# Nanobody side chains against a YCII-related protein

The target is a YCII-related domain-containing protein from Hyphomicrobiales, and the sequence may cover just one domain.

Target sequence: MITYFVVQSFTLGSRGAFIADDPVPATGAEHARRLAEKLAANKAGVIAFSRSGDQATGEFEDATVLFISGDLPTEVEEAIAA

Its site combines strand residues, including Tyr4, Gln8, Phe10, Ile47 and Phe49, with an acidic helical stretch from Thr74 to Ala79.

Starting nanobody: QVQLQQSGGGLVQAGGSLRLSCAASGRTSSIYNMGWFRQAPGKEREFVGGINLRSGSTTYADSVRGRFTISRDDAKATVYLQMNSLKPEDTAVYYCATRRLLMDGRGIRFTPIWGQGTQVTVSS

Predicted complex (target, then binder):
Amino acid sequence: MITYFVVQSFTLGSRGAFIADDPVPATGAEHARRLAEKLAANKAGVIAFSRSGDQATGEFEDATVLFISGDLPTEVEEAIAA
Amino acid sequence: QVQLQQSGGGLVQAGGSLRLSCAASGRTSSIYNMGWFRQAPGKEREFVGGINLRSGSTTYADSVRGRFTISRDDAKATVYLQMNSLKPEDTAVYYCATRRLLMDGRGIRFTPIWGQGTQVTVSS
């Protein structure tokens, strides 16, 4: 059983379309939150998430959202909505 | 995961009606949209209509507007396509589909999930 952490940020392009930046790995939930907060200062939107699963079988649970700041693409927001 | 199971197709005379069903199972709370598509022999798959499951808003291709209606039963996690005033041109394999949000080490993206397809044949 392992858990990994990712921060995904988005930049607005010249026509207002979201551009997904390269995802950034983090070492833990607190690191992911701090990185997401840092990126939020200069990005249109940021989302941090984790995934847990079994390396041996390759079976992973759905991602857990840890932190969201700013604006995400509308379809992403709709897919995540509480 | 999410699976889509279709039912309700068949053979019908021109002018007739059929209702197709698309039942979702698995992690159905992750489904926020559902679309209907069709593919006639020798043609590319084309959009028929869709529903936003959060707002209830529907859209339809011009070729079916006024004849086809999309509805849902949230308790059964099922979306329906009511097809009225059917024409021979509506003959096709009909598919329902949803987009699943995938978040992993490669970031965020969407992947389609398709139902198995159901044949609708409209005879003149």

Numbering runs sequentially along each chain, not by an antibody scheme. All structures and binding effects here are computed, not observed. Each candidate modifies the running best, initially this nanobody, and is compared with it.

## Candidate 1

Problem: CDR3 swaps aspartate 104 to glutamine and arginine 106 to tryptophan. Asp104 grazes target Tyr4, Val6, Phe49 and Arg51, while Arg106 grazes Pro23. What follows?

Solution: Predicted affinity is far lower, and no reliable binding pose emerges. Added bulk or lost charges may disturb the loop, but neither swap can be singled out.

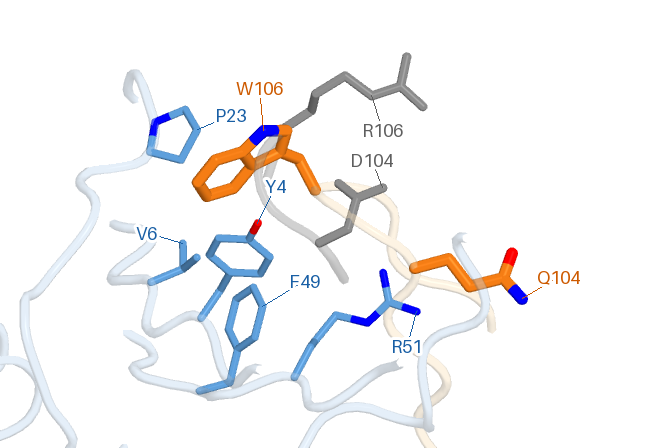
Arginine 106 to tryptophan and aspartate 104 to glutamine near target Tyr4, Val6, Pro23, Phe49 and Arg51, with old side chains gray, new ones orange and target residues blue. Here and below, any dashes link polar atoms that lie close in one sampled model; a bond that most other predictions lack is treated as absent in the text.

## Candidate 2

Problem: CDR3's Met103 rests against target Phe49 and Ala63. How does methionine 103 to phenylalanine fare?

Solution: The predicted effect is strongly negative, leaving the pose uncertain. A rigid ring probably cannot fit where flexible methionine does.

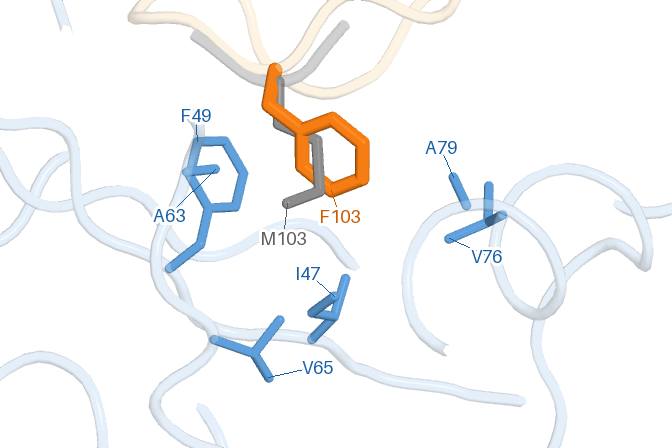
Methionine 103 to phenylalanine, with target Ile47, Phe49, Ala63 and Val76.

## Candidate 3

Problem: CDR3's Phe110 lies against target Glu75 and Val76. What does phenylalanine 110 to tryptophan do?

Solution: It comes out behind in the prediction. Trp110 hydrogen-bonds to Glu75 but leaves Val76, and binder Arg27 loses its salt bridge to target Asp62. The larger ring may unsettle the fit, despite some new contacts elsewhere.

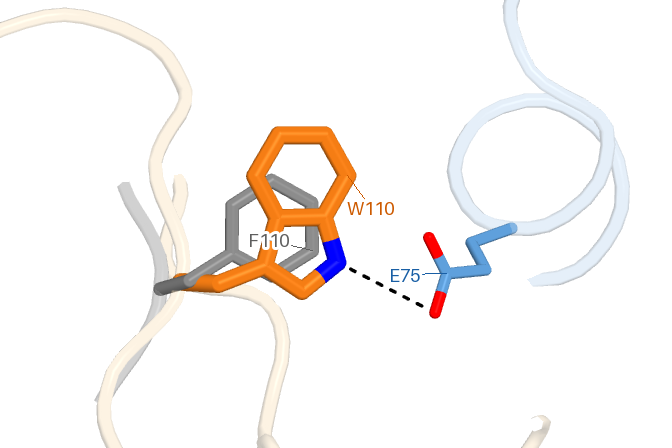
Phenylalanine 110 to tryptophan beside target Glu75, with the old binder overlaid on the new pose.

## Candidate 4

Problem: CDR3's Ile108 contacts target Gln8, Ile47 and Phe49, and its backbone hydrogen-bonds to Gln8. Phe110 contacts Glu75 and Val76. What about isoleucine 108 to tyrosine with phenylalanine 110 to asparagine?

Solution: The pair is computed to be very unfavorable, with no dependable pose. Crowding at 108, lost nonpolar surface at 110, or both could be responsible.

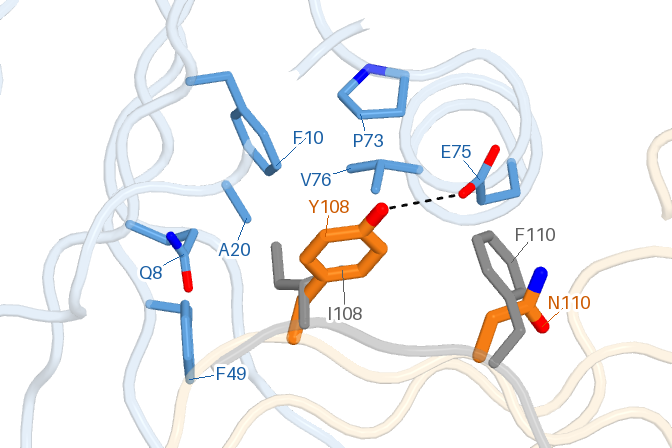
Isoleucine 108 to tyrosine and phenylalanine 110 to asparagine, with target Gln8, Phe10, Phe49, Glu75 and Val76.

## Candidate 5

Problem: CDR3's Gly105 makes a backbone hydrogen bond to target Tyr4. How does glycine 105 to tyrosine compare?

Solution: Predicted affinity is about the same, so the swap is set aside. Tyr105 keeps the bond and leans against Tyr4, and binder Arg54 reaches target Ala82. These extra contacts bring no evident gain.

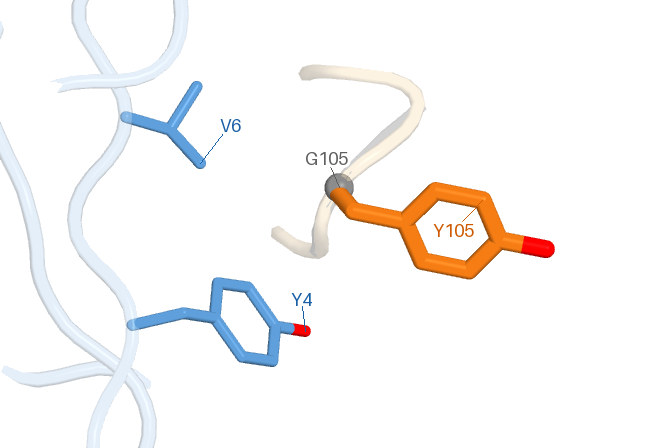
Glycine 105 to tyrosine, with target Tyr4 and Val6.

## Candidate 6

Problem: CDR2's Asn52 only brushes target Glu78. What is the effect of asparagine 52 to arginine?

Solution: The candidate is expected to be a stronger binder and becomes the running best. Arg52 forms a salt bridge with Glu78. Its length and positive charge likely suit the acidic helix.

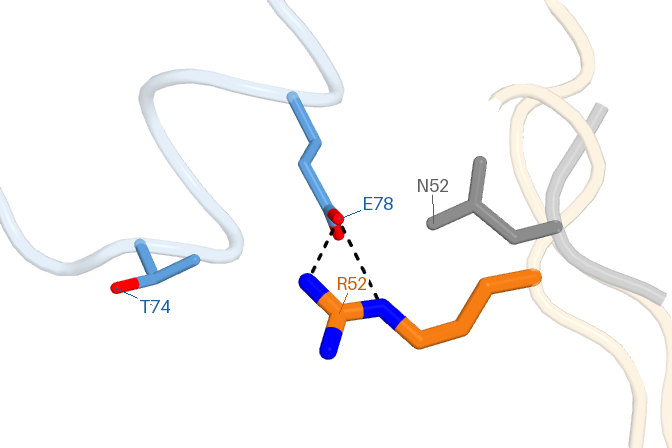
Asparagine 52 to arginine, with target Thr74 and Glu78.

## Candidate 7

Problem: In the running best, CDR3's Arg100 forms a salt bridge with target Asp62. Ile108 contacts Gln8, Ile47, Phe49 and Val76. How does arginine 100 to glutamate with isoleucine 108 to methionine fare?

Solution: Predicted affinity is higher, and both swaps carry forward. Glu100 has no lasting target contact, while Met108 keeps isoleucine's contacts, including the backbone bond to Gln8, and adds Phe10.

Binder Asn33 now hydrogen-bonds to target Thr74 and touches Glu75, and Arg52 also meets Thr74. Meanwhile, binder Tyr32 loses its hydrogen bond to Glu75, Leu101 leaves Ala79, and Met103 leaves Ala63. Methionine's reach or this resettling could explain the gain, but neither swap is tested alone.

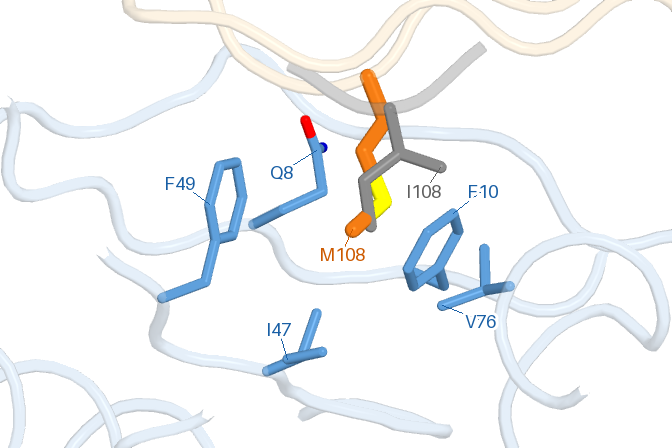
Isoleucine 108 to methionine, with target Gln8, Phe10, Ile47, Phe49 and Val76.

## Candidate 8

Problem: Binder Gly105 now merely skims target Tyr4 and Val6. What does glycine 105 to tyrosine do in this setting?

Solution: It comes out ahead in the prediction and joins the running best. Tyr105 lies against Tyr4 and restores the backbone hydrogen bond. The swap may matter more here because glycine was still making that bond in the earlier setting.

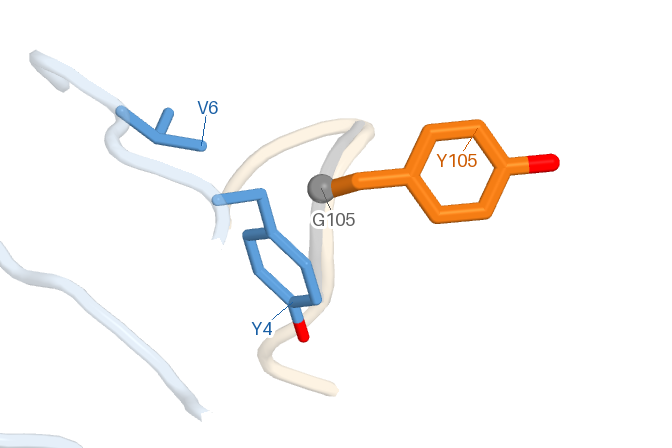
Glycine 105 to tyrosine, with target Tyr4 and Val6.

## Candidate 9

Problem: CDR1's Tyr32 covers target Glu75, Glu78 and Ala79. What follows from tyrosine 32 to lysine?

Solution: The predicted effect is strongly negative. The pose shifts, Lys32 only grazes the helix end, and the contacts of binder Asn33 and Arg52 with target Thr74 vanish. Positive charge apparently cannot replace the ring's fit.

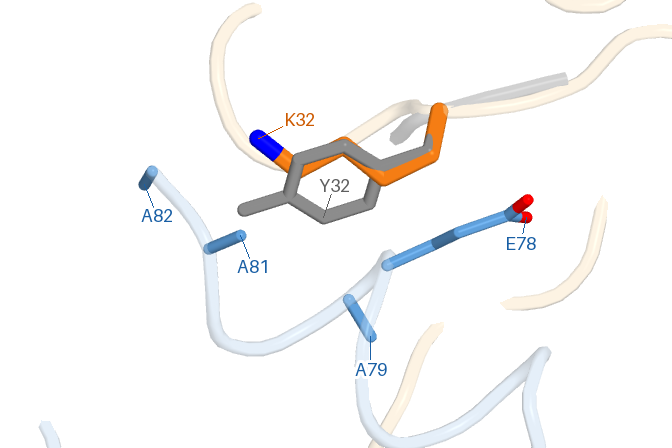
Tyrosine 32 to lysine near target Glu78, Ala79, Ala81 and Ala82, with the old binder overlaid on the new pose.

## Candidate 10

Problem: CDR3's Asp104 lightly touches target Tyr4, Val6 and Phe49. How does aspartate 104 to serine compare?

Solution: Predicted affinity is essentially unchanged, and Asp104 stays. Ser104 makes the same faint contacts, suggesting the charge is dispensable. Binder Tyr105 loses its backbone bond to Tyr4, so that bond alone may not explain candidate 8.

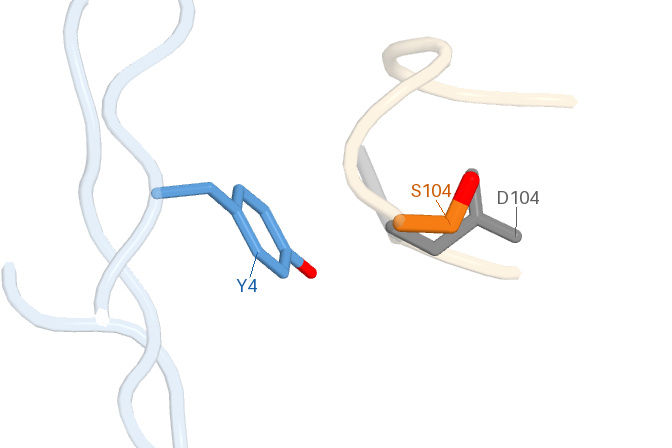
Aspartate 104 to serine, with target Tyr4.

## Candidate 11

Problem: CDR3's Arg99 lies against target Glu75 and forms a salt bridge with it. What does arginine 99 to tryptophan do?

Solution: The candidate is expected to be a much weaker binder. Trp99 finds no stable contact, the pose moves, and the Thr74 contacts disappear. Losing the charge pair probably loosens the hold on the helix.

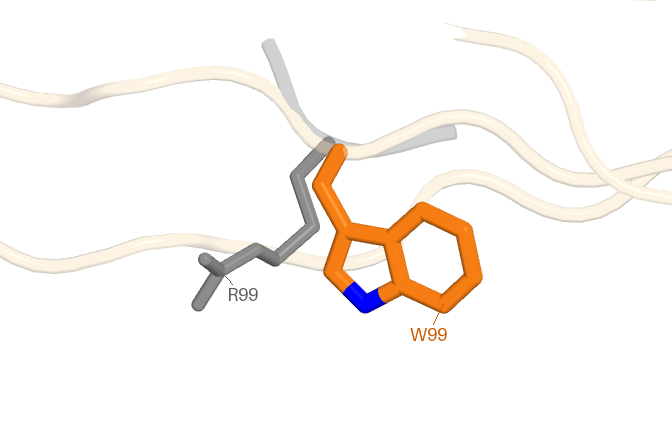
Arginine 99 to tryptophan, with the old binder overlaid on the new pose and no target residue close enough to draw.

## Candidate 12

Problem: Binder Tyr32 and Arg99 both contact target Glu75, with Tyr32 also covering Glu78 and Ala79. What about tyrosine 32 to lysine with arginine 99 to leucine?

Solution: It falls far behind in the prediction. Lys32 skims Glu78 and Ala82, Leu99 holds nothing steadily, and the Thr74 contacts go. Lysine alone already carries a large predicted penalty, so leucine's share is unclear.

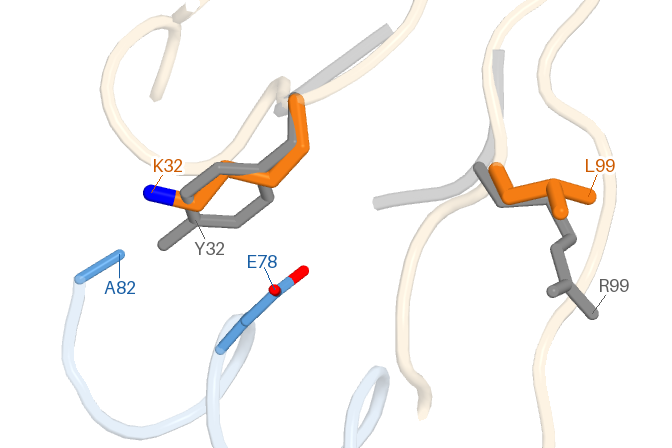
Tyrosine 32 to lysine and arginine 99 to leucine near target Glu78 and Ala82, with the old binder overlaid on the new pose.

## Candidate 13

Problem: Binder Tyr32 sets its ring against target Glu75, Glu78 and Ala79. How does tyrosine 32 to tryptophan fare?

Solution: The swap is computed to be highly unfavorable. Trp32 touches the same residues, yet Asn33 and Arg52 again leave Thr74. The larger ring may alter how its neighbors meet the helix.

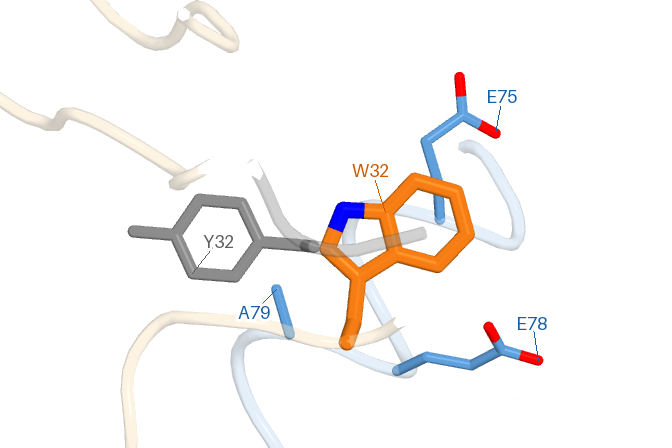
Tyrosine 32 to tryptophan, with target Glu75, Glu78 and Ala79.

## Candidate 14

Problem: CDR2's Leu53 makes only glancing contact with target Glu78. What follows from leucine 53 to valine?

Solution: Predicted affinity is much lower. Val53 has no persistent target contact, and the Thr74 contacts are lost. Leucine's own contact hardly explains so large a drop, though it may support the loop's shape.

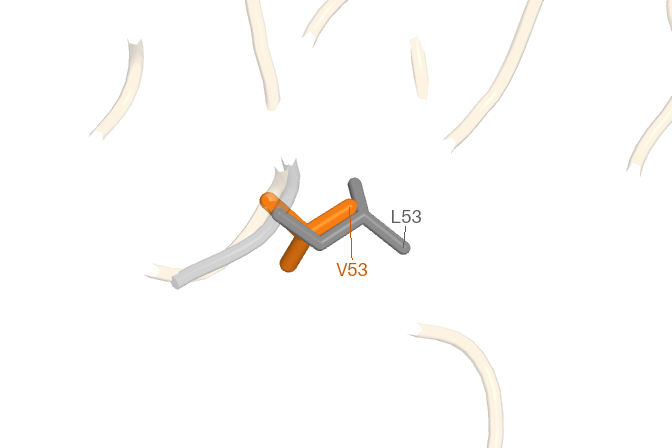
Leucine 53 to valine, with the old binder overlaid on the new pose and no target residue close enough to draw.

## Candidate 15

Problem: Binder Tyr32 spans target Glu75, Glu78 and Ala79. What does tyrosine 32 to asparagine do?

Solution: The predicted effect is sharply negative. Asn32 hydrogen-bonds to Glu78 and the backbone of Glu75, but Ala79 and the Thr74 contacts slip away. New hydrogen bonds seem a poor substitute for tyrosine's shape.

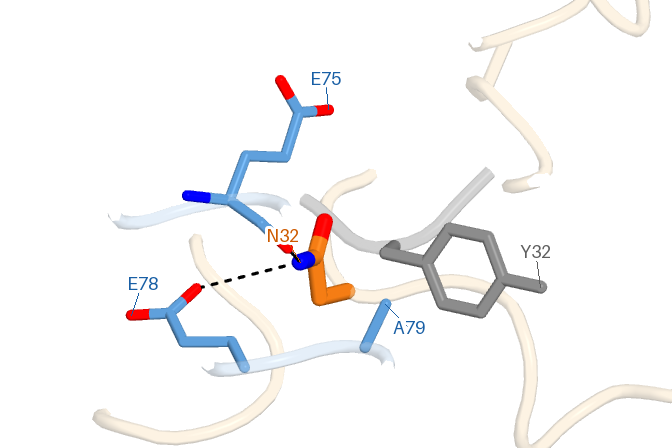
Tyrosine 32 to asparagine, with target Glu75, Glu78 and Ala79.

## Candidate 16

Problem: Binder Tyr32 contacts target Glu75, Glu78 and Ala79. CDR2's Arg54 bonds through its backbone to Glu78 and also hydrogen-bonds to Ala79's backbone. How does tyrosine 32 to leucine with arginine 54 to proline compare?

Solution: The candidate is expected to be a far weaker binder. Leu32 misses Glu75, Pro54 has no steady contact, and the Thr74 contacts go. Proline lacks a backbone NH to donate, but either swap could drive the loss.

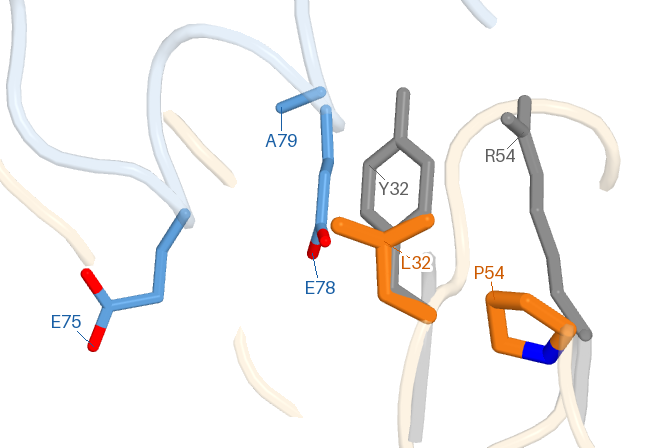
Tyrosine 32 to leucine and arginine 54 to proline near target Glu75, Glu78 and Ala79, with the old binder overlaid on the new pose.

## Candidate 17

Problem: CDR2's Ser55 makes a backbone hydrogen bond to target Glu78. What is the effect of serine 55 to valine?

Solution: It is computed to be unfavorable. Val55 keeps that bond, but binder Arg54 loses its bond to Ala79. The branched side chain may distort the loop.

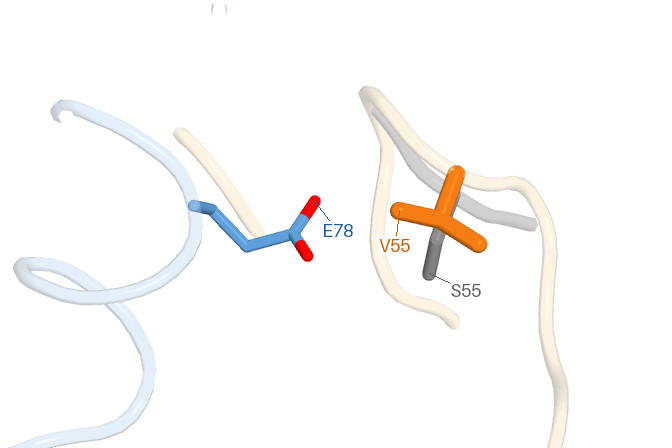
Serine 55 to valine, with target Glu78.

## What the target wants

Candidate 8 is the overall best, with far higher predicted affinity than the start and a confidently modelled interface. It carries asparagine 52 to arginine, arginine 100 to glutamate, glycine 105 to tyrosine and isoleucine 108 to methionine.

Final nanobody: QVQLQQSGGGLVQAGGSLRLSCAASGRTSSIYNMGWFRQAPGKEREFVGGIRLRSGSTTYADSVRGRFTISRDDAKATVYLQMNSLKPEDTAVYYCATRELLMDYRGMRFTPIWGQGTQVTVSS

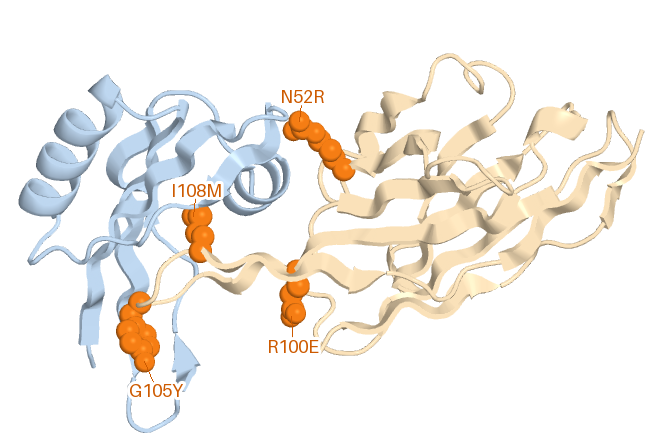
The final complex, target pale blue and binder pale orange, with side chains that differ from the start as orange spheres.

Along the acidic helix, the predictions favor long, positive side chains: binder Arg99 pairs with target Glu75, and Arg52 with Glu77 and Glu78. Position 32 prefers tyrosine over every alternative tried. Binder Asn33 hydrogen-bonds to Thr74, while the backbones of Arg54 and Ser55 hold Glu78, next to a Leu53 that is best retained.

On the strands, the predictions favor flexible, nonpolar methionine at binder 103, against target Phe49, and at 108, among Phe10, Ile47 and Phe49, although Met108 arrives only together with Glu100. Binder Tyr105 supplies a ring against Tyr4, and Phe110 bridges Phe10 and the helix.

The predictions argue against larger rings at 32, 103 and 110, removing the charge at 99, and valine at 53 or 55. Even a swap that adds a hydrogen bond can lower predicted affinity, possibly by unsettling the contacts around it.